# Mutating a minibinder against ribosomal protein L26

The target is 60S ribosomal protein L26, from Opisthokonta.

Target sequence: MKFNKNISSSRRKQRKAHFTANPSERRIRMSSTLSKELRTKYGFRSFPIRTNDKVTVIAGKFKNKSGTVVQVRRKDYKVYVDCCEGLRRNGKKKYIGIDASNLRIDEFYMEEGRDKIIEKKMN

Starting minibinder: DIKLLMEFKVLPRIFQKRYSKRRTLRVIRYQLRDLKEIKISSSTRRRIRSLLNELRSLVRSGKASKRTIKRYYRKMIRVFERALNQ

Here is the predicted structure of the unmutated complex.
Amino acid sequence: MKFNKNISSSRRKQRKAHFTANPSERRIRMSSTLSKELRTKYGFRSFPIRTNDKVTVIAGKFKNKSGTVVQVRRKDYKVYVDCCEGLRRNGKKKYIGIDASNLRIDEFYMEEGRDKIIEKKMN
Amino acid sequence: DIKLLMEFKVLPRIFQKRYSKRRTLRVIRYQLRDLKEIKISSSTRRRIRSLLNELRSLVRSGKASKRTIKRYYRKMIRVFERALNQ
Repeated sequence: MKFNKNISSSRRKQRKAHFTANPSERRIRMSSTLSKELRTKYGFRSFPIRTNDKVTVIAGKFKNKSGTVVQVRRKDYKVYVDCCEGLRRNGKKKYIGIDASNLRIDEFYMEEGRDKIIEKKMN
Repeated sequence: DIKLLMEFKVLPRIFQKRYSKRRTLRVIRYQLRDLKEIKISSSTRRRIRSLLNELRSLVRSGKASKRTIKRYYRKMIRVFERALNQ
């Protein structure tokens, strides 16, 4: 139900864009804040999160835990970090999905290609 | 670990665009810290440390131009890449 034409259209448009975003748009939407060191080095405040980045959880159940990104699932906008585990009923461990906004990147995983993407953002 | 090498390649472009003496000195301090932890030969570590310290001194004294900074990072890249190919 639409409430305010301008506000409702903007919110409805944002929700539609969120759920219909292509992989490239979802990558950008899945951005995390950078640590102070990284902000000092690179001059921007956030960056799309990637598998193998080292991160710290800044909110939620696992707040202040640090780990390495195991998986980024763009399908459901979830990030899995090796320090964020839960137990299934059968006692087996599983990773708990974390929103990118609740993570801080402490170190970039550096490989060819990523350096170019980082340079492009700096321009 | 290629993190430091990639920083040597990328960060001079930041310094060309948005140079700051204070920011540059902080970055060099981070890089000197990181240099202690990477697994390379002692001779390579000393050479890169010497270049970083020379650059830091030039930046502190106001004698480092953007071109000077770029030149020092290029030297460090060459030293680092040679060591990784050994």

Every structure and binding outcome here comes from computation, with no experimental measurement behind it.

## Tyrosine in place of Met6, histidine in place of Ile14

Our first design, with these two mutations in the binder, is predicted to stabilize the complex. Met6, in the binder's first helix, rests against the target's Met110 and Asp115. Tyrosine keeps both contacts, reaches the target's Tyr42, and hydrogen-bonds to the Asp115 backbone. In the following loop, His14 retains isoleucine's contact with the target's Met122 but, like the binder's Val10, loses Tyr42.

A large ring with a hydroxyl plausibly suits this partly polar patch, though we cannot divide the credit. This design becomes the incumbent, our best so far.

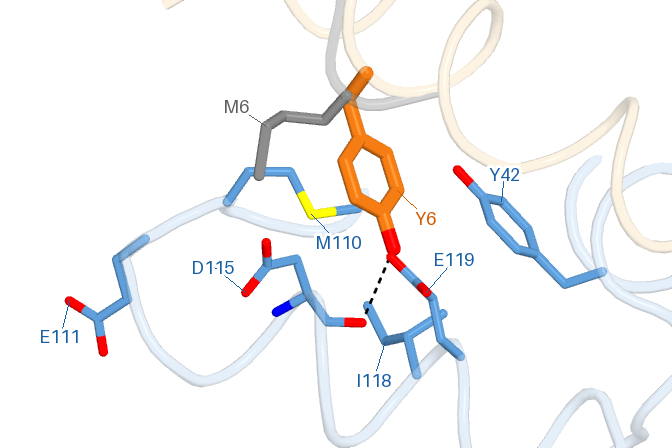
Tyrosine (orange) in place of Met6 (gray), with target residues in blue, including Tyr42, Met110 and Asp115. Dashes in these pictures mark polar contacts in a single prediction; some don't hold up in repeat predictions, and the text doesn't count them.

## Alanine in place of Pro12, asparagine in place of Asp34

This pair is also predicted to stabilize the complex, and we carry both forward. Position 12 has no lasting target contact either way. Asp34, in the second helix, forms a salt bridge with the target's Lys41 but sits near its negative Glu37. Neutral asparagine gives up the bridge and hydrogen-bonds to Glu37. Meanwhile, the binder's Tyr6 leaves the target's Tyr42 for Glu111 and Glu112, moving its hydrogen bond to the Glu112 backbone.

Relief of repulsion may explain the gain, but so might a steadier helix without proline.

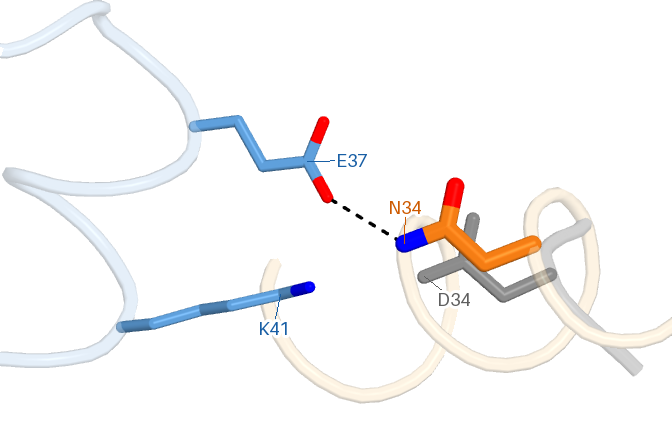
Asparagine in place of Asp34, beside the target's Glu37 and Lys41.

## Threonine in place of Glu7

This single mutation is predicted to destabilize the complex severely. In the incumbent, Glu7 extends from the first helix to lie against the target's Lys41 and form a salt bridge. Threonine is short and uncharged, so it presumably cannot do that job, and the binder has no dependable modelled position. We keep glutamate.

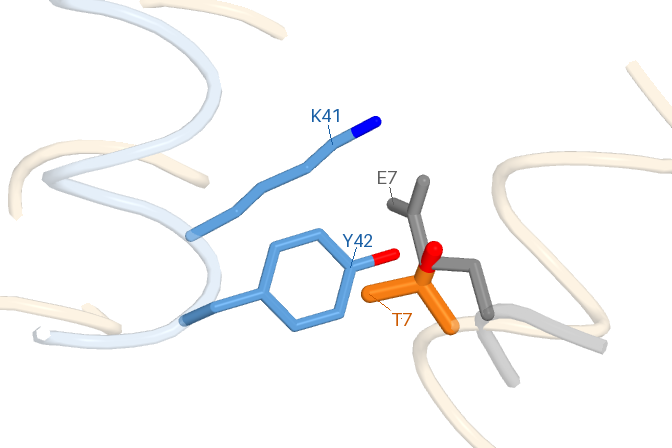
Threonine in place of Glu7, near the target's Lys41 and Tyr42.

## Alanine in place of Arg23, isoleucine in place of Val27

Together, these are predicted to destabilize the complex greatly, and we discard them. Both sit in the second helix, where Arg23 hydrogen-bonds to the backbone of the target's Arg39 and Thr40, and Val27 nestles against Thr40 and Lys41. Alanine's side chain cannot make those bonds, and isoleucine may crowd the fit. With the docking now uncertain, either could be responsible.

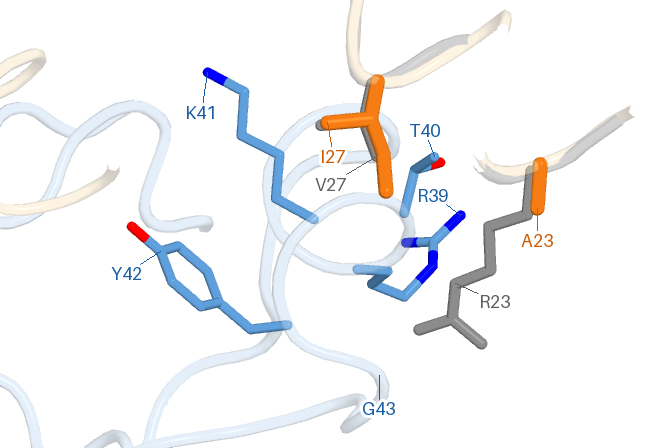
Alanine in place of Arg23 and isoleucine in place of Val27, overlaid on the earlier pose near the target's Arg39, Thr40 and Lys41.

## Aspartate in place of Glu7

The prediction is a sharply destabilized complex, with no reliable binding arrangement. Notice that aspartate keeps the negative charge and is just one carbon shorter. We can infer that charge alone is insufficient: the side chain probably needs glutamate's reach to meet the target's Lys41. The incumbent stays.

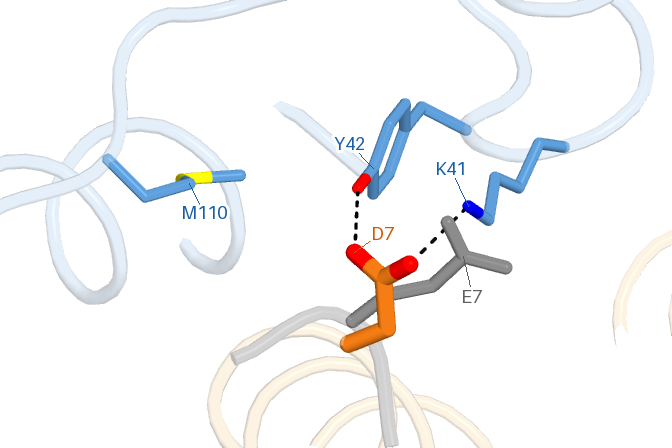
Aspartate in place of Glu7, with the target's Lys41, Tyr42 and Met110.

## Glutamine in place of Glu7, lysine in place of Tyr30

This design is predicted to destabilize the complex heavily, and it is dropped. Glutamine has glutamate's length but cannot form the salt bridge. Lysine removes a second-helix ring that covers the target's Glu37, Thr40 and Lys41, and brings positive charge near Lys41. No trustworthy pose emerges, and we have two plausible causes.

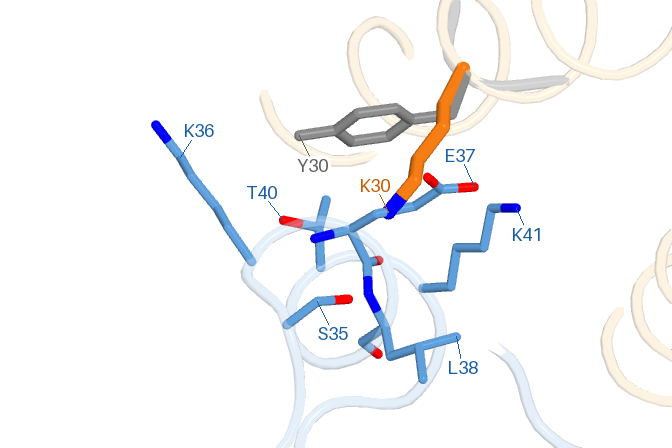
Lysine in place of Tyr30, superimposed on the earlier pose by the target's Glu37, Thr40 and Lys41.

## Lysine in place of Leu32

Here the predicted stability of the complex is essentially unchanged. Neither side chain at this second-helix position makes sustained contact with the target, which probably explains why so different a residue is tolerated. The incumbent keeps leucine.

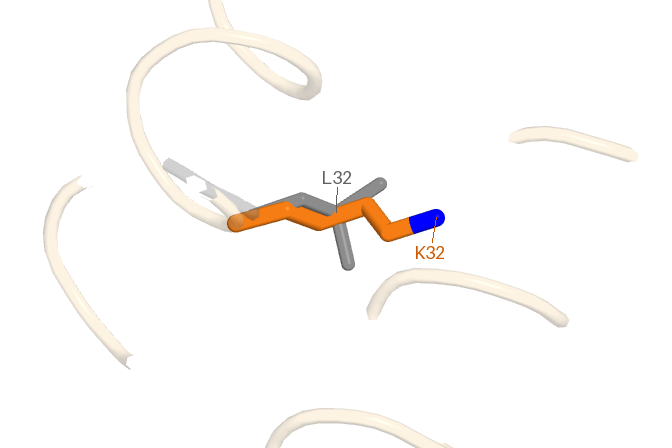
Lysine in place of Leu32, with no target residue close enough to draw.

## Phenylalanine in place of Leu11

This mutation is predicted to stabilize the complex. In the incumbent, Leu11 of the first helix only grazes the target's Lys41 and Met122. Phenylalanine settles against both, and against Tyr42. The binder also gains hydrogen bonds from Glu7 to the target's Tyr42 and from Asn34 to its Lys41, although the binder's Arg33 loses a salt bridge with the target's Glu37.

The broad ring seems to fill a space bounded by aromatic, methionine and lysine carbons. With only one mutation, we can assign the credit, and this is our new incumbent.

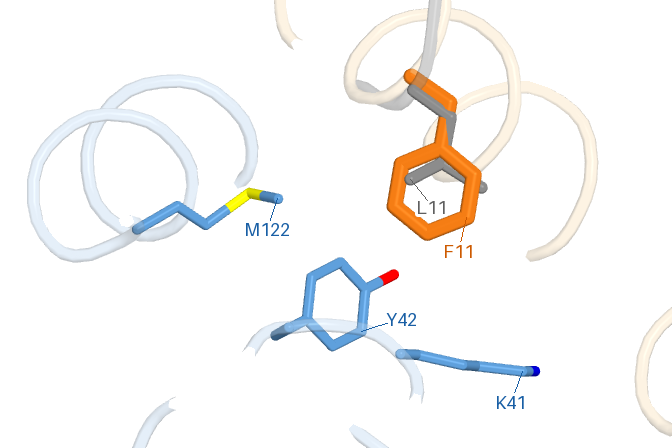
Phenylalanine in place of Leu11, among the target's Lys41, Tyr42 and Met122.

## Leucine in place of Glu7, methionine in place of Phe11

Strong destabilization is predicted, and the binder cannot be placed with confidence. Leucine can make neither Glu7's salt bridge to the target's Lys41 nor its hydrogen bond to Tyr42, while methionine trades the neighboring ring for a flexible chain. The earlier results make Glu7 a likely cause, though both may contribute. We keep neither mutation.

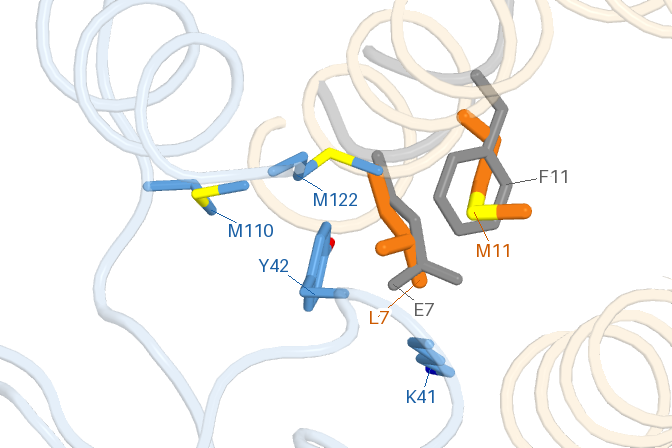
Leucine in place of Glu7 and methionine in place of Phe11, laid over the earlier pose near the target's Lys41, Tyr42 and Met122.

## Leucine in place of Ile2, leucine in place of Ile69

These mutations are predicted to leave the complex about as stable as before. Both are conservative, and neither position, at the chain's start or in the fourth helix, engages the target. The binder's Lys3 loses contact with the target's Met110 at little apparent cost. The incumbent stands.

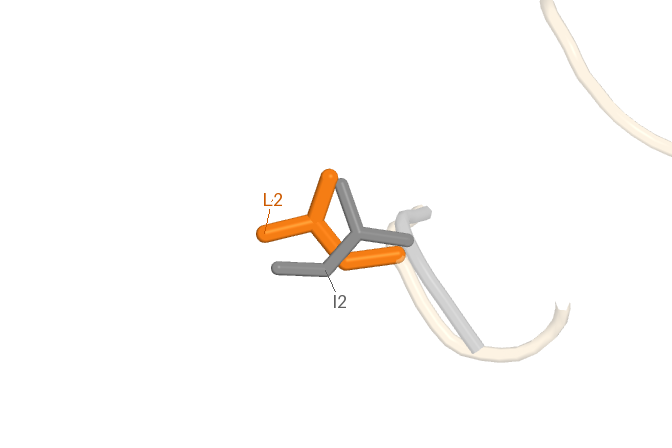
Leucine in place of Ile2, too far from the target for any of its residues to appear.

## Isoleucine in place of Lys3, isoleucine in place of Phe11

We see a large predicted destabilization, so both are set aside. Ile3, in the first helix, touches the target's Glu107 and Met110 just as lysine does, though without a positive charge. Ile11 loses phenylalanine's hold on the target's Lys41, Tyr42 and Met122, and the binder's Glu7 loses its hydrogen bond to Tyr42. The contacts point toward the missing ring without clearing position 3.

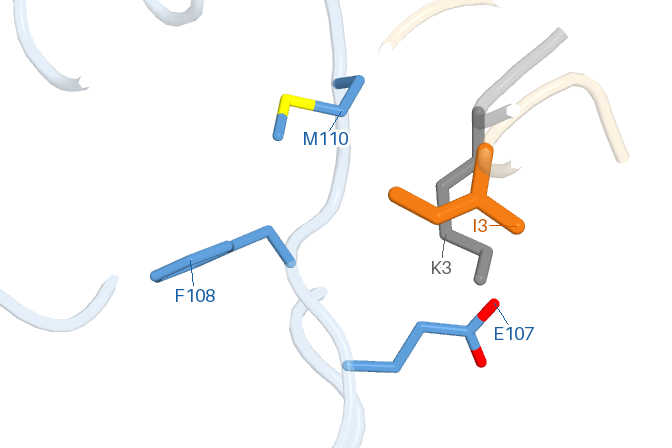
Isoleucine in place of Lys3, beside the target's Glu107, Phe108 and Met110.

## Serine in place of Arg13, alanine in place of Val27

Shrinking these side chains is predicted to destabilize the complex badly, leaving its geometry unresolved. Arg13, in the first helix, forms salt bridges with the target's Asp115 and Glu119, which serine cannot replace. Alanine offers less surface than valine to the target's Thr40 and Lys41. Either loss could matter, and we retain the incumbent.

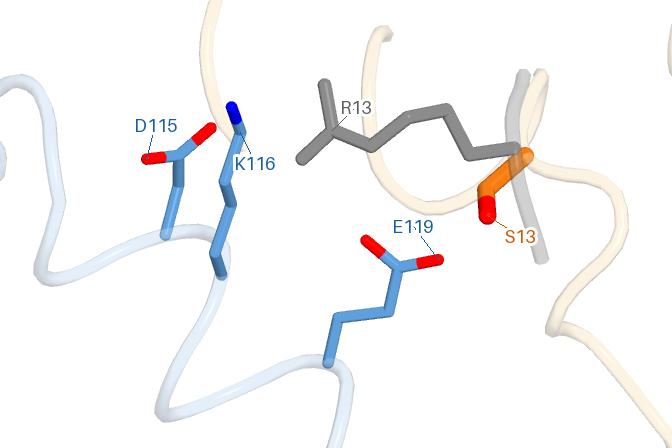
Serine in place of Arg13, overlaid on the earlier pose near the target's Asp115 and Glu119.

## Tyrosine in place of Gln16, lysine in place of Arg23

The complex is predicted to be far less stable, with no convincing pose, and we pass over this design. Gln16, in a loop, just brushes the target's Met122 and Asn123, where tyrosine may be too bulky. Lysine preserves Arg23's charge but may not reproduce its hydrogen bond to the target's Thr40 backbone.

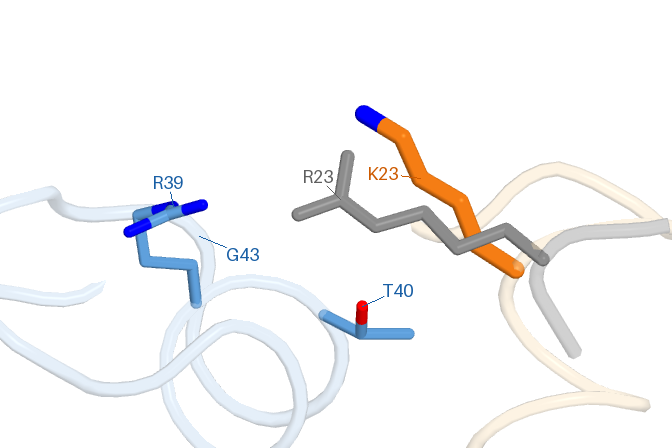
Lysine in place of Arg23, set onto the earlier pose by the target's Arg39, Thr40 and Gly43.

## Asparagine in place of Tyr6, tryptophan in place of Val27

This combination is predicted to destabilize the complex drastically and is not kept. Asparagine is probably too small to span Tyr6's patch of the target: Met110, Glu111, Glu112 and Asp115. Tryptophan puts a large ring where valine fits against the target's Thr40 and Lys41. Lacking a credible pose, we cannot tell lost contact from crowding.

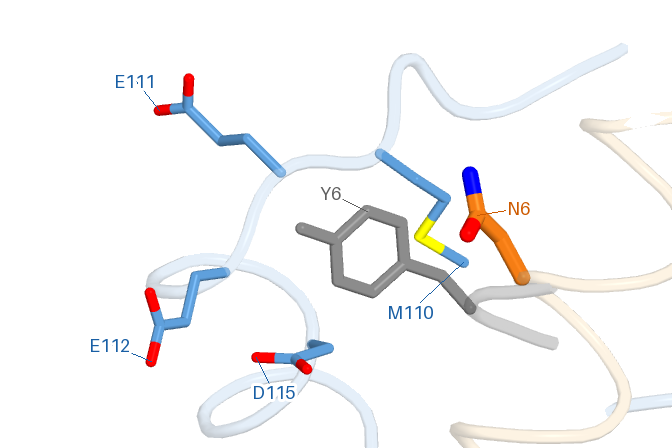
Asparagine in place of Tyr6, with the target's Met110, Glu111, Glu112 and Asp115.

## Arginine in place of Tyr30

On its own, this mutation is predicted to destabilize the complex profoundly, and the binder's placement becomes uncertain. Arginine could in principle pair with the target's Glu37, but Tyr30 also lies across Thr40 and Lys41. As with lysine earlier, a flexible positive chain seems a poor substitute for that ring. Tyrosine stays.

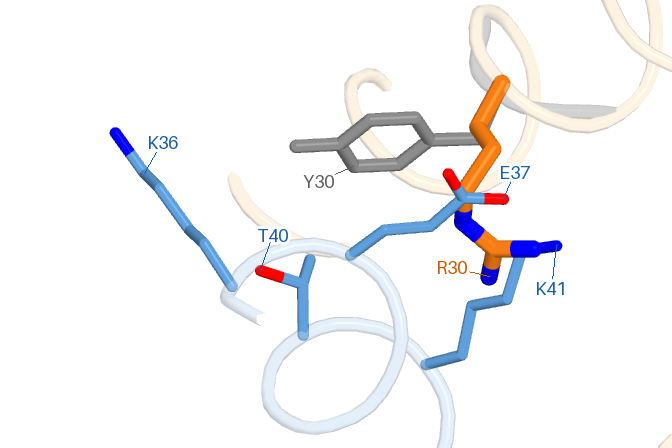
Arginine in place of Tyr30, superimposed on the earlier pose near the target's Glu37, Thr40 and Lys41.

## Arginine in place of Tyr19, proline in place of Arg33

A steep loss of stability is predicted, so the incumbent remains. Loop position 19 has no stable target contact before or after, and Arg33 only skims the target's Glu37. Yet the binder's Arg23 shifts its backbone hydrogen bond from the target's Thr40 to Tyr42, and the binder's Val27 loses Thr40. Proline may distort the second helix, though this design does not isolate it.

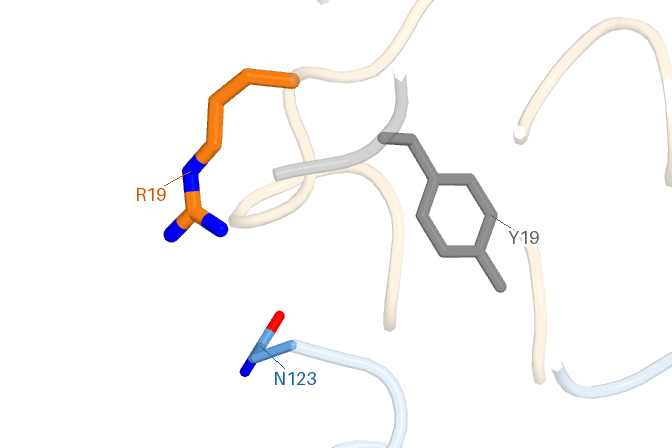
Arginine in place of Tyr19, with the old binder laid onto the new pose near the target's Asn123.

## Glutamate in place of Lys3, phenylalanine in place of Tyr30

These mutations are predicted to destabilize the complex substantially, and neither is adopted. Glu3 still touches the target's Met110 but puts negative charge beside its Glu107. Phe30 keeps tyrosine's contacts with the target's Glu37, Thr40 and Lys41. Elsewhere, hydrogen bonds from the binder's Glu7 to the target's Tyr42, and from Asn34 to Lys41, disappear. Repulsion is a reasonable suspect, but the missing hydroxyl may matter too.

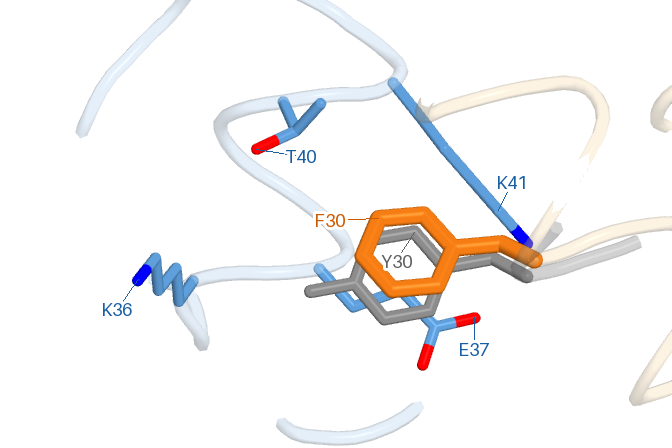
Phenylalanine in place of Tyr30, against the target's Glu37, Thr40 and Lys41.

## What this target wants from a binder

Our best design combines tyrosine in place of Met6, phenylalanine in place of Leu11, alanine in place of Pro12, histidine in place of Ile14 and asparagine in place of Asp34. Its interface is modelled with confidence, and its complex is predicted to be far more stable than the starting one.

Final minibinder: DIKLLYEFKVFARHFQKRYSKRRTLRVIRYQLRNLKEIKISSSTRRRIRSLLNELRSLVRSGKASKRTIKRYYRKMIRVFERALNQ

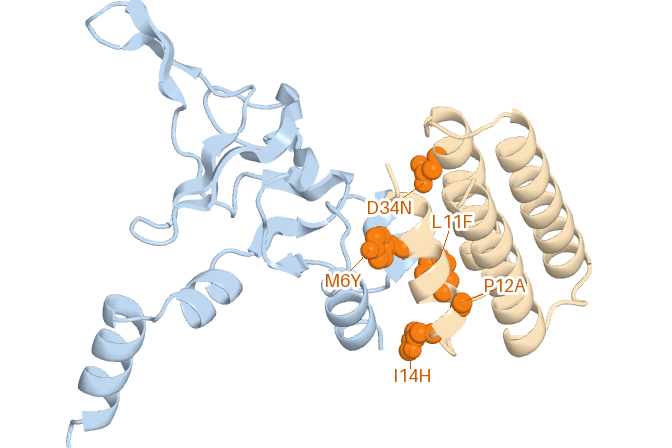
The final complex, with the target pale blue, the binder pale orange, and side chains that differ from the start as orange spheres.

The predictions favor a binder that surrounds the target's Lys41. The clearest evidence, from single mutations, supports a long acidic glutamate at binder position 7, a phenylalanine ring at 11 that also reaches the target's Tyr42 and Met122, and tyrosine at 30.

Paired mutations give more tentative guidance. They favor the binder's compact Val27 and neutral Asn34 along that same target helix, with Arg23 donating a hydrogen bond to the target's backbone. Across the interface, they favor the binder's Tyr6 over the target's Met110 to Asp115 stretch, positive Arg13 facing its Asp115 and Glu119, and Lys3 beside its Glu107.

The predictions argue against shortening or neutralizing the binder's Glu7, replacing its interface rings with nonaromatic chains, setting acids beside the target's acids, and putting proline in the binding helices. Mutations away from the interface, at binder positions 2, 32 and 69, offer no predicted gain.